# Tuning a nanobody against ATP synthase subunit E

A phenylalanine on a strand stands out in a largely polar, acidic site on our target, A-type ATP synthase subunit E from Methanocella arvoryzae.

Target sequence: MGLDKVVKDIMDKAEADSRDITAKAAAEAAEIKKSAEAEAKQIIAAENARAEQAISKMRQRELSSAKLDVKKAKLNSEKDVLAETHEAFVRQLSTLPREKKADLLQKLVKLAKKDIPQGKIFTNAADADLVKDSGYEYGGNVKCIGGIVVTSVDGSVNLDYTFDSILEDVWTSSMKPVSDILFGSR

Starting nanobody: QVQLVESGGGMVQPGGSLRLSCAASGFTFRRYWMSWVRRAPGKGPEWVSTILRGGNFTNYADSVKGRFTISRDNAKNTLYLQMNSLKPEDTALYYCAAQKNAGSPPHWGQGTQVTVSS

Computed backbone of the complex, before any changes:
Amino acid sequence: MGLDKVVKDIMDKAEADSRDITAKAAAEAAEIKKSAEAEAKQIIAAENARAEQAISKMRQRELSSAKLDVKKAKLNSEKDVLAETHEAFVRQLSTLPREKKADLLQKLVKLAKKDIPQGKIFTNAADADLVKDSGYEYGGNVKCIGGIVVTSVDGSVNLDYTFDSILEDVWTSSMKPVSDILFGSR
Amino acid sequence: QVQLVESGGGMVQPGGSLRLSCAASGFTFRRYWMSWVRRAPGKGPEWVSTILRGGNFTNYADSVKGRFTISRDNAKNTLYLQMNSLKPEDTALYYCAAQKNAGSPPHWGQGTQVTVSS
Repeated sequence: MGLDKVVKDIMDKAEADSRDITAKAAAEAAEIKKSAEAEAKQIIAAENARAEQAISKMRQRELSSAKLDVKKAKLNSEKDVLAETHEAFVRQLSTLPREKKADLLQKLVKLAKKDIPQGKIFTNAADADLVKDSGYEYGGNVKCIGGIVVTSVDGSVNLDYTFDSILEDVWTSSMKPVSDILFGSR
Repeated sequence: QVQLVESGGGMVQPGGSLRLSCAASGFTFRRYWMSWVRRAPGKGPEWVSTILRGGNFTNYADSVKGRFTISRDNAKNTLYLQMNSLKPEDTALYYCAAQKNAGSPPHWGQGTQVTVSS
């Protein structure tokens, strides 16, 4: 009755202690797994939030780029219309009736005389006869739509009253008002 | 704010060549006619050459005709003077000048020295 019962009691206690250790280890393992799963969900949520921010930032950049492209296309179209308008003015000056051109050249000669009483006058080849009575020596041809160039006798003082230069001056000073009439205020 | 800066001067032997440049800023270069004026030692200013806005008209003093060529590049805001067959009499301080019209005072650069000697 002594030794067999003592051995059984020792073995039963060892088995109970083993089950308790195993149960505590399993509970700790389950808690570690549950905590790891919670951390993994947090990491996934954070990565999704970062991805959404990156996509939003990319879309904002793309929208800003598209707005700039539209503005450039509008400005190029307006530039084309202004160029066509300028070309129309050039054609109108180039096709002036000879009688009206003669009258304009005479007015320009009068203006030139105020600054250069004596000198040489230059025109395009077609208009040379329109200034023969100007009181200036005819100095030769200049490549222009029309109008006159007058120089002092020694050439040191010059007046550029060509239609080309007058149009450019008027066009440059009128660019904003013409653009505003055609396209509205910017 | 208007600025004209001449360059390209130097010392050359008779018969040599130089090319002067005048860099412009602070105004609408293409709307101005441009001139070269020189001042020899002990003498007053002498007009050399003029070029109109588009480069379609050039004029020269008789003393430099056939030897000097004025030109401009309106895209680069730069005036040039190509001087060939240089003589000792061409020794001077060379100025570029910009003038909008006959009634306006010209704008002047500081000049670049050209010396033609043996």

Every structure and effect here comes from a prediction model, with nothing measured in a lab. Each variant is built on and compared with the template, the best design so far. Numbering is sequential along each chain: the binder residues discussed run up to 103, and the target residues start at 115.

## K100->R and G103->H

Problem: What do two larger side chains in CDR3 do?

Solution: Predicted binding is improved, and this variant becomes the template. Neither old residue has a steady contact. H103 now hydrogen bonds to target D115 and R100 grazes D169, while A102 loosens from L159. Both new side chains plausibly suit their acidic neighbors.

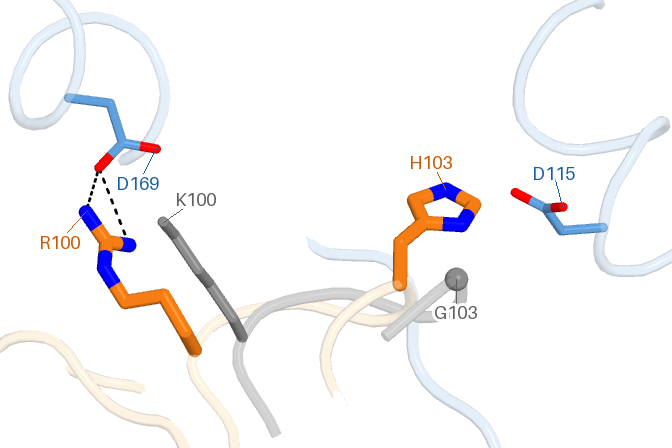
G103->H and K100->R near D115 and D169, with old side chains gray, new ones orange and target residues blue. Here and below, any dashes link polar atoms that lie close in one sampled model; only those that persist from model to model count as bonds in the text.

## N56->L and A102->F

Problem: How does the complex respond to greasier residues in CDR2 and CDR3?

Solution: The pair is predicted to destabilize it severely. In the template, N56 hydrogen bonds to the backbone of target K143, and A102 brushes N158 and L159. Leucine's side chain cannot make that bond, and phenylalanine may crowd the strand, but no reliable pose confirms either explanation.

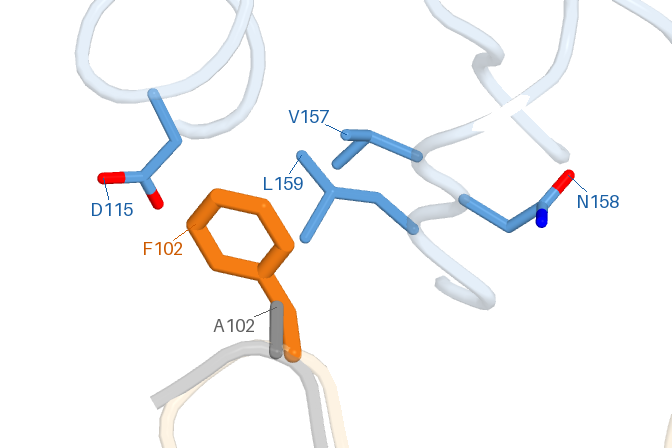
A102->F with target D115, V157, N158 and L159.

## T50->N and R53->H

Problem: What follows from putting asparagine and histidine into CDR2?

Solution: The variant is far less likely to bind, by the model, which cannot place it confidently. T50 only skims target N158, whereas R53 forms a salt bridge with D169. Histidine, shorter and mostly neutral, would probably lose that bridge.

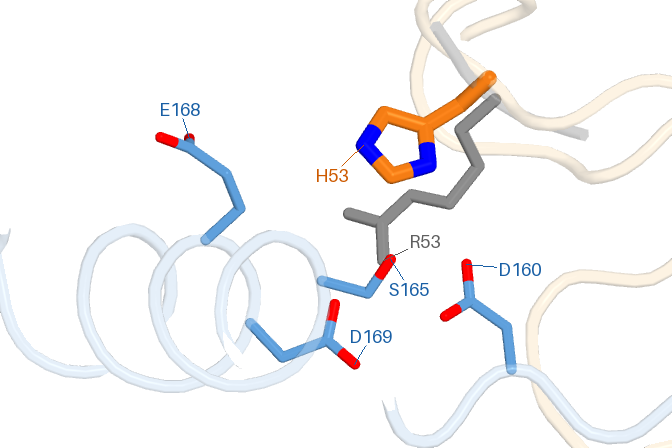
R53->H with target D160, S165, E168 and D169.

## T50->Q and N59->T

Problem: What if one CDR2 side chain lengthens and another branches near the backbone?

Solution: The predicted effect is strongly negative, and the pose is uncertain. T50 lightly touches target N158, as N59 does T151 and G155. Such faint contacts do not explain so large a loss.

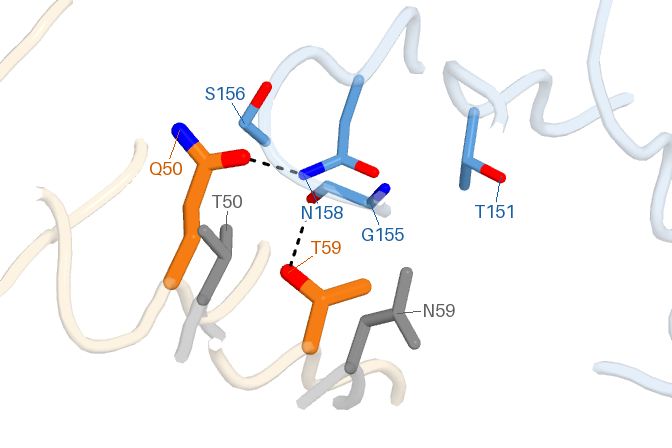
N59->T and T50->Q with target T151, G155, S156 and N158.

## N56->D and F57->L

Problem: How does CDR2 fare with an added acid and one ring fewer?

Solution: Predicted binding is sharply reduced, with no trustworthy pose. The template's F57 lies against target F122, V142, V149 and T151, a mostly nonpolar patch that leucine may cover poorly. Aspartate also lacks the amide donor that N56 may use to bond with the K143 backbone.

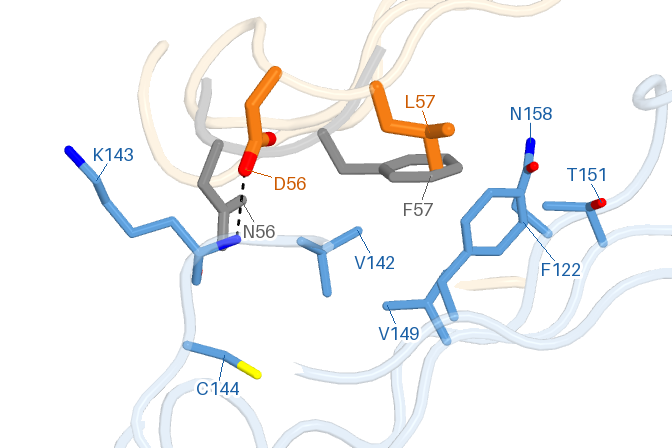
F57->L and N56->D with target F122, V142, K143, V149 and T151.

## R53->L and R100->S

Problem: What happens when arginines in CDR2 and CDR3 give way to neutral residues?

Solution: This is predicted to impair binding greatly, and the model finds no convincing arrangement. R53 bridges to target D169 in the template, with R100 just reaching the same acid. Removing both charges likely weakens attraction to this acidic helix.

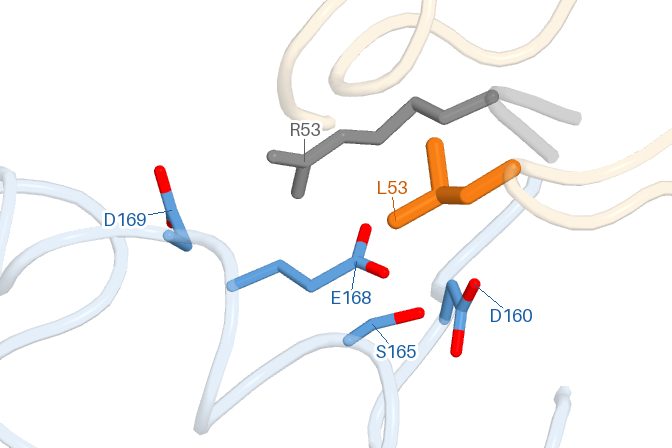
R53->L with target D160, S165, E168 and D169.

## W33->T and R53->Y

Problem: What if CDR1 loses an aromatic residue and CDR2 gains one?

Solution: Predicted binding is reduced. T33 hardly reaches target N158, where W33 rests. Y53 packs against S165 and hydrogen bonds to it, but the D169 salt bridge is gone. The binder shifts, parting L52 from V149 and N56 from the K143 backbone. New bonds from framework W47 to D154 and from N56 to D164 apparently do not compensate.

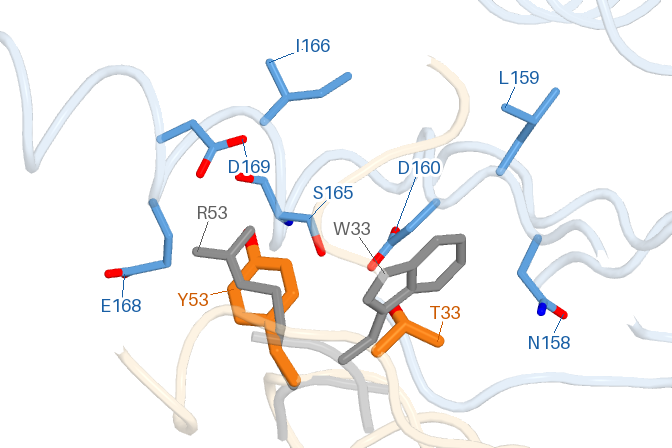
R53->Y and W33->T with target N158, D160, S165 and D169.

## L52->K and H103->Y

Problem: How do a lysine in CDR2 and a tyrosine in CDR3 fit?

Solution: They are predicted to destabilize the complex greatly, leaving its geometry in doubt. In the template, L52 sits against target V149 and D160, and H103 bonds to D115. Burying a charge beside valine could be costly despite the nearby acid, though tyrosine may share the blame.

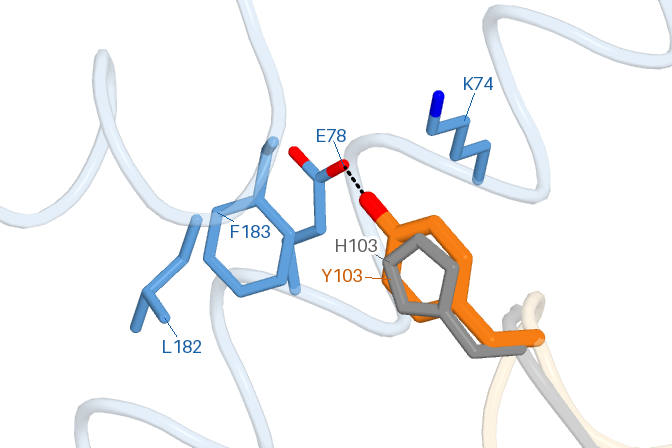
H103->Y, with the old binder laid onto the new pose, and target K74, E78, L182 and F183.

## R31->Y and T50->S

Problem: What comes of a ring in CDR1 and a smaller side chain in CDR2?

Solution: The predicted effect is slightly positive, and both mutations enter the template. R31 leans on target T172; Y31 keeps that contact, hydrogen bonds to T172 and also lies against E168. Broader helix coverage may help, while S50 grazes N158 just as threonine does.

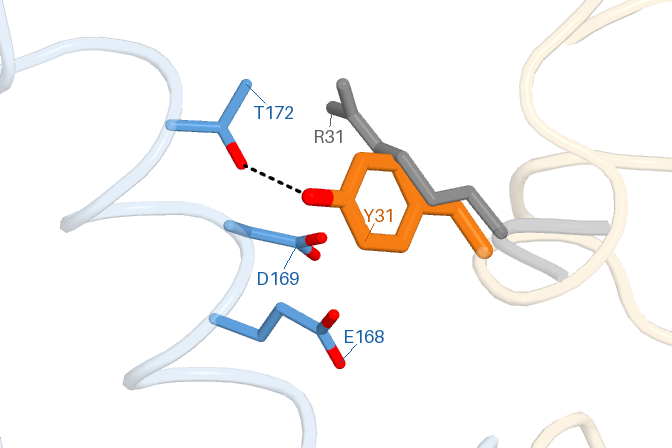
R31->Y with target E168, D169 and T172.

## Y31->L and H103->G

Problem: What does removing a ring from both CDR1 and CDR3 do?

Solution: Predicted binding is essentially unchanged, so the template stays. L31 keeps target E168 but releases T172, glycine gives up the D115 hydrogen bond, and W33 loses its packing against N158. These contacts therefore seem dispensable here.

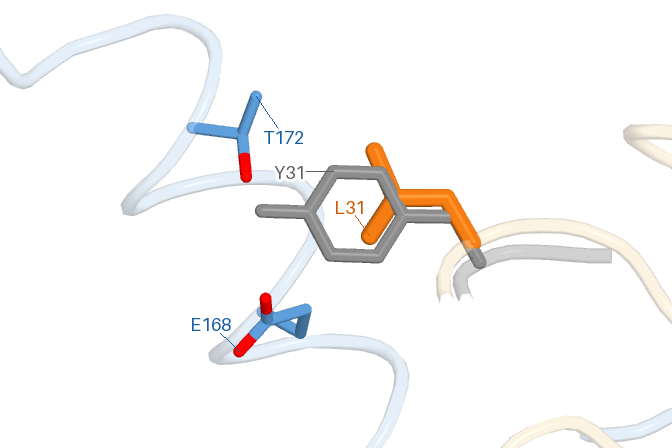
Y31->L with target E168 and T172.

## R30->K and N56->Y

Problem: What if CDR1 swaps one base for another while CDR2 takes a tyrosine?

Solution: By the model, the variant is less likely to bind. K30 does not keep arginine's salt bridge to target E168. Y56 rests on K143, replacing asparagine's bond to that backbone and its contact with V142. These losses seem to outweigh a new Y31 bond to E168 and A102 packing against L159.

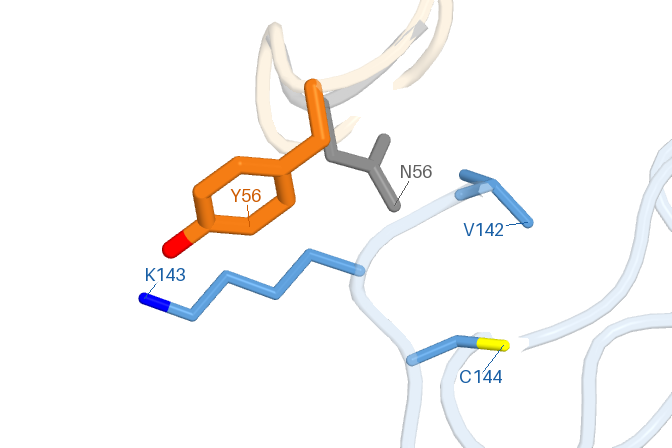
N56->Y with target V142, K143 and C144.

## W33->Y and F57->L

Problem: How does trimming bulky residues in CDR1 and CDR2 play out?

Solution: It is predicted to impair binding. Y33 retains target N158 and adds hydrogen bonds to D160, but L57 holds only F122 and V142, releasing V149 and T151. R53 switches from D169 to D160, and R30 loses E168. Extra polar bonds apparently cannot offset the thinner packing and lost helix bridges.

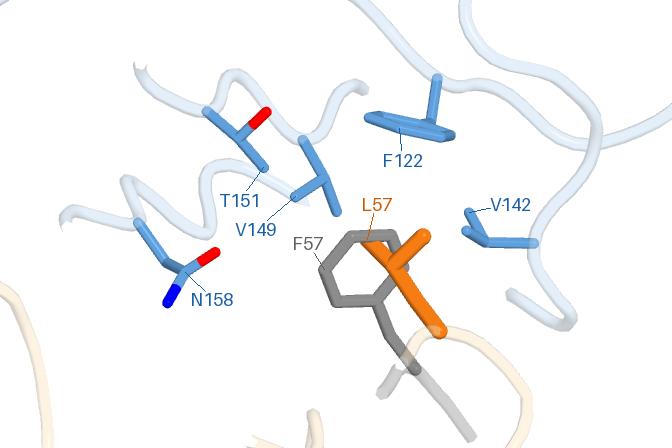
F57->L with target F122, V142, V149 and T151.

## F57->V and R100->K

Problem: What results from valine in CDR2 and a return to lysine in CDR3?

Solution: The predicted effect is negative. K100 preserves arginine's salt bridge to target D169, but V57 retains only F122 from phenylalanine's patch. The pose moves: L52 leaves D160 for F122, and R30 loses E168. Valine may be too small to hold the loop in place.

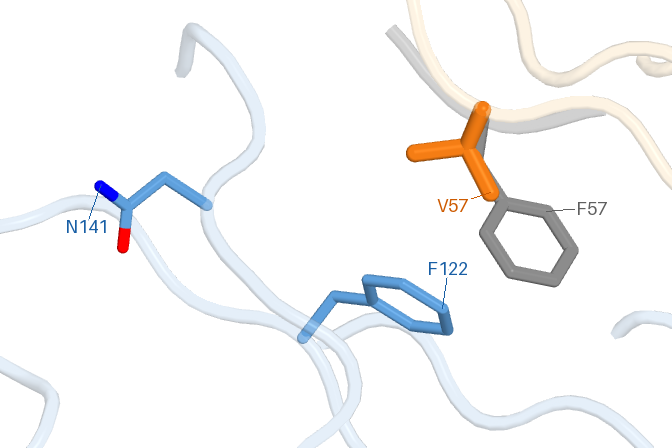
F57->V, with the old binder laid onto the new pose, and target F122 and N141.

## N56->W and N59->T

Problem: What happens when two CDR2 asparagines are replaced?

Solution: Predicted binding is greatly reduced, and no dependable pose emerges. Both template residues hydrogen bond to the target backbone, N56 at K143 and N59 at G155. Bulky tryptophan and shorter threonine probably cannot reproduce that geometry.

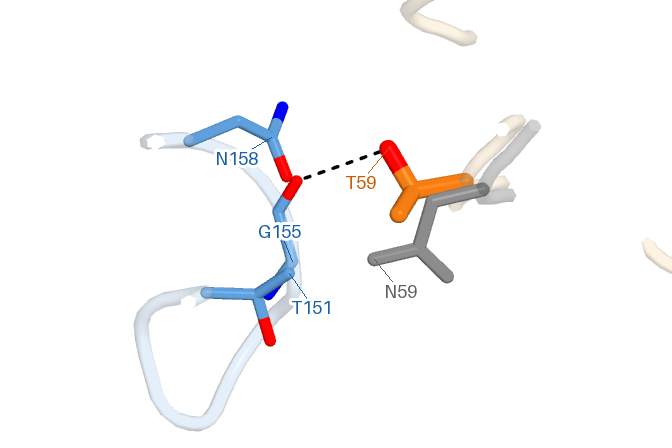
N59->T with target T151, G155 and N158.

## W33->Q and S50->T

Problem: What if CDR1 trades tryptophan for glutamine and CDR2 regains threonine?

Solution: The pair is predicted to stabilize the complex greatly and is carried forward. Where W33 packs against target N158, Q33 hydrogen bonds to its backbone, and T50 turns serine's light touch on N158 into packing. The slimmer glutamine may let threonine settle closer, though neither mutation is tested alone.

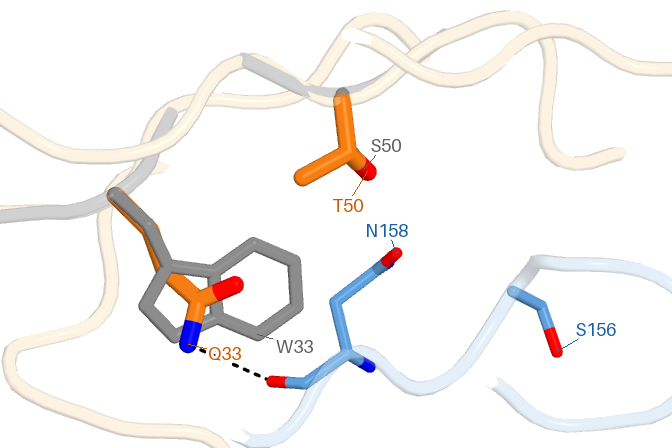
W33->Q and S50->T with target S156 and N158.

## Y31->L and R53->Q

Problem: How do leucine in CDR1 and glutamine in CDR2 compare with the template?

Solution: The model rates this variant less likely to bind. L31 keeps target T172 but loses E168. Q53 merely brushes D160 and S165, giving up arginine's salt bridges to E168 and D169. Since leucine is tolerated at 31 in an earlier pair, the lost charge is the likelier cause.

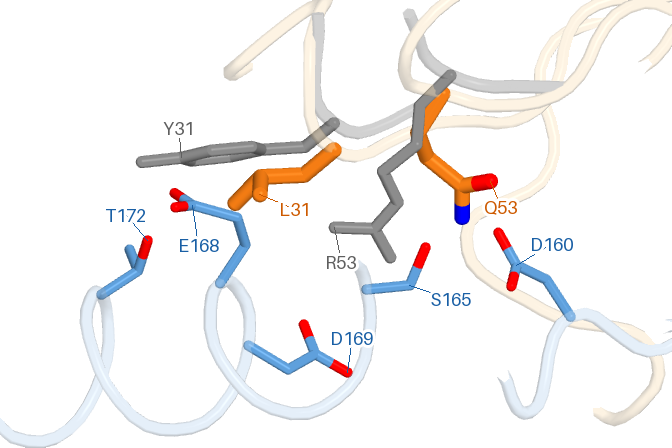
R53->Q and Y31->L with target D160, S165, E168, D169 and T172.

## What this target wants

The best design is the W33->Q and S50->T variant. It differs from the start by R31->Y, W33->Q, K100->R and G103->H, and its predicted binding is greatly improved.

Final sequence: QVQLVESGGGMVQPGGSLRLSCAASGFTFRYYQMSWVRRAPGKGPEWVSTILRGGNFTNYADSVKGRFTISRDNAKNTLYLQMNSLKPEDTALYYCAAQRNAHSPPHWGQGTQVTVSS

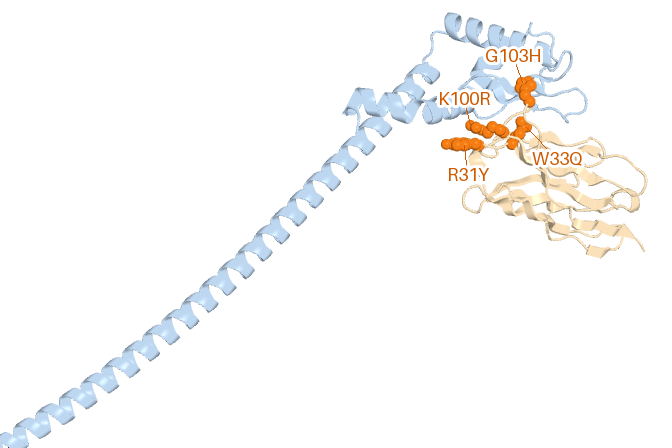
The whole final complex, with the target pale blue, the binder pale orange and side chains that differ from the start as orange spheres.

Because the mutations come in pairs, preferences at single positions are inferences. The predictions favor a hydrophobic center in CDR2, with phenylalanine at 57 covering the patch around target F122 and leucine at 52 against V149. Around it, they favor amides that bond to the target backbone: Q33 to N158, N56 to K143 and N59 to G155. A compact T50 packs against N158, and framework W47 against G155 and S156.

Facing the acidic helix at target E168 and D169, the predictions favor arginine, most consistently at 53, supported by R30 and R100. Y31 and H103 add contacts but appear more negotiable. The changes to avoid, by the model, are shrinking F57, neutralizing R53 and replacing N56 or N59, and more tentatively, putting a charge at 52 or a longer side chain at 50.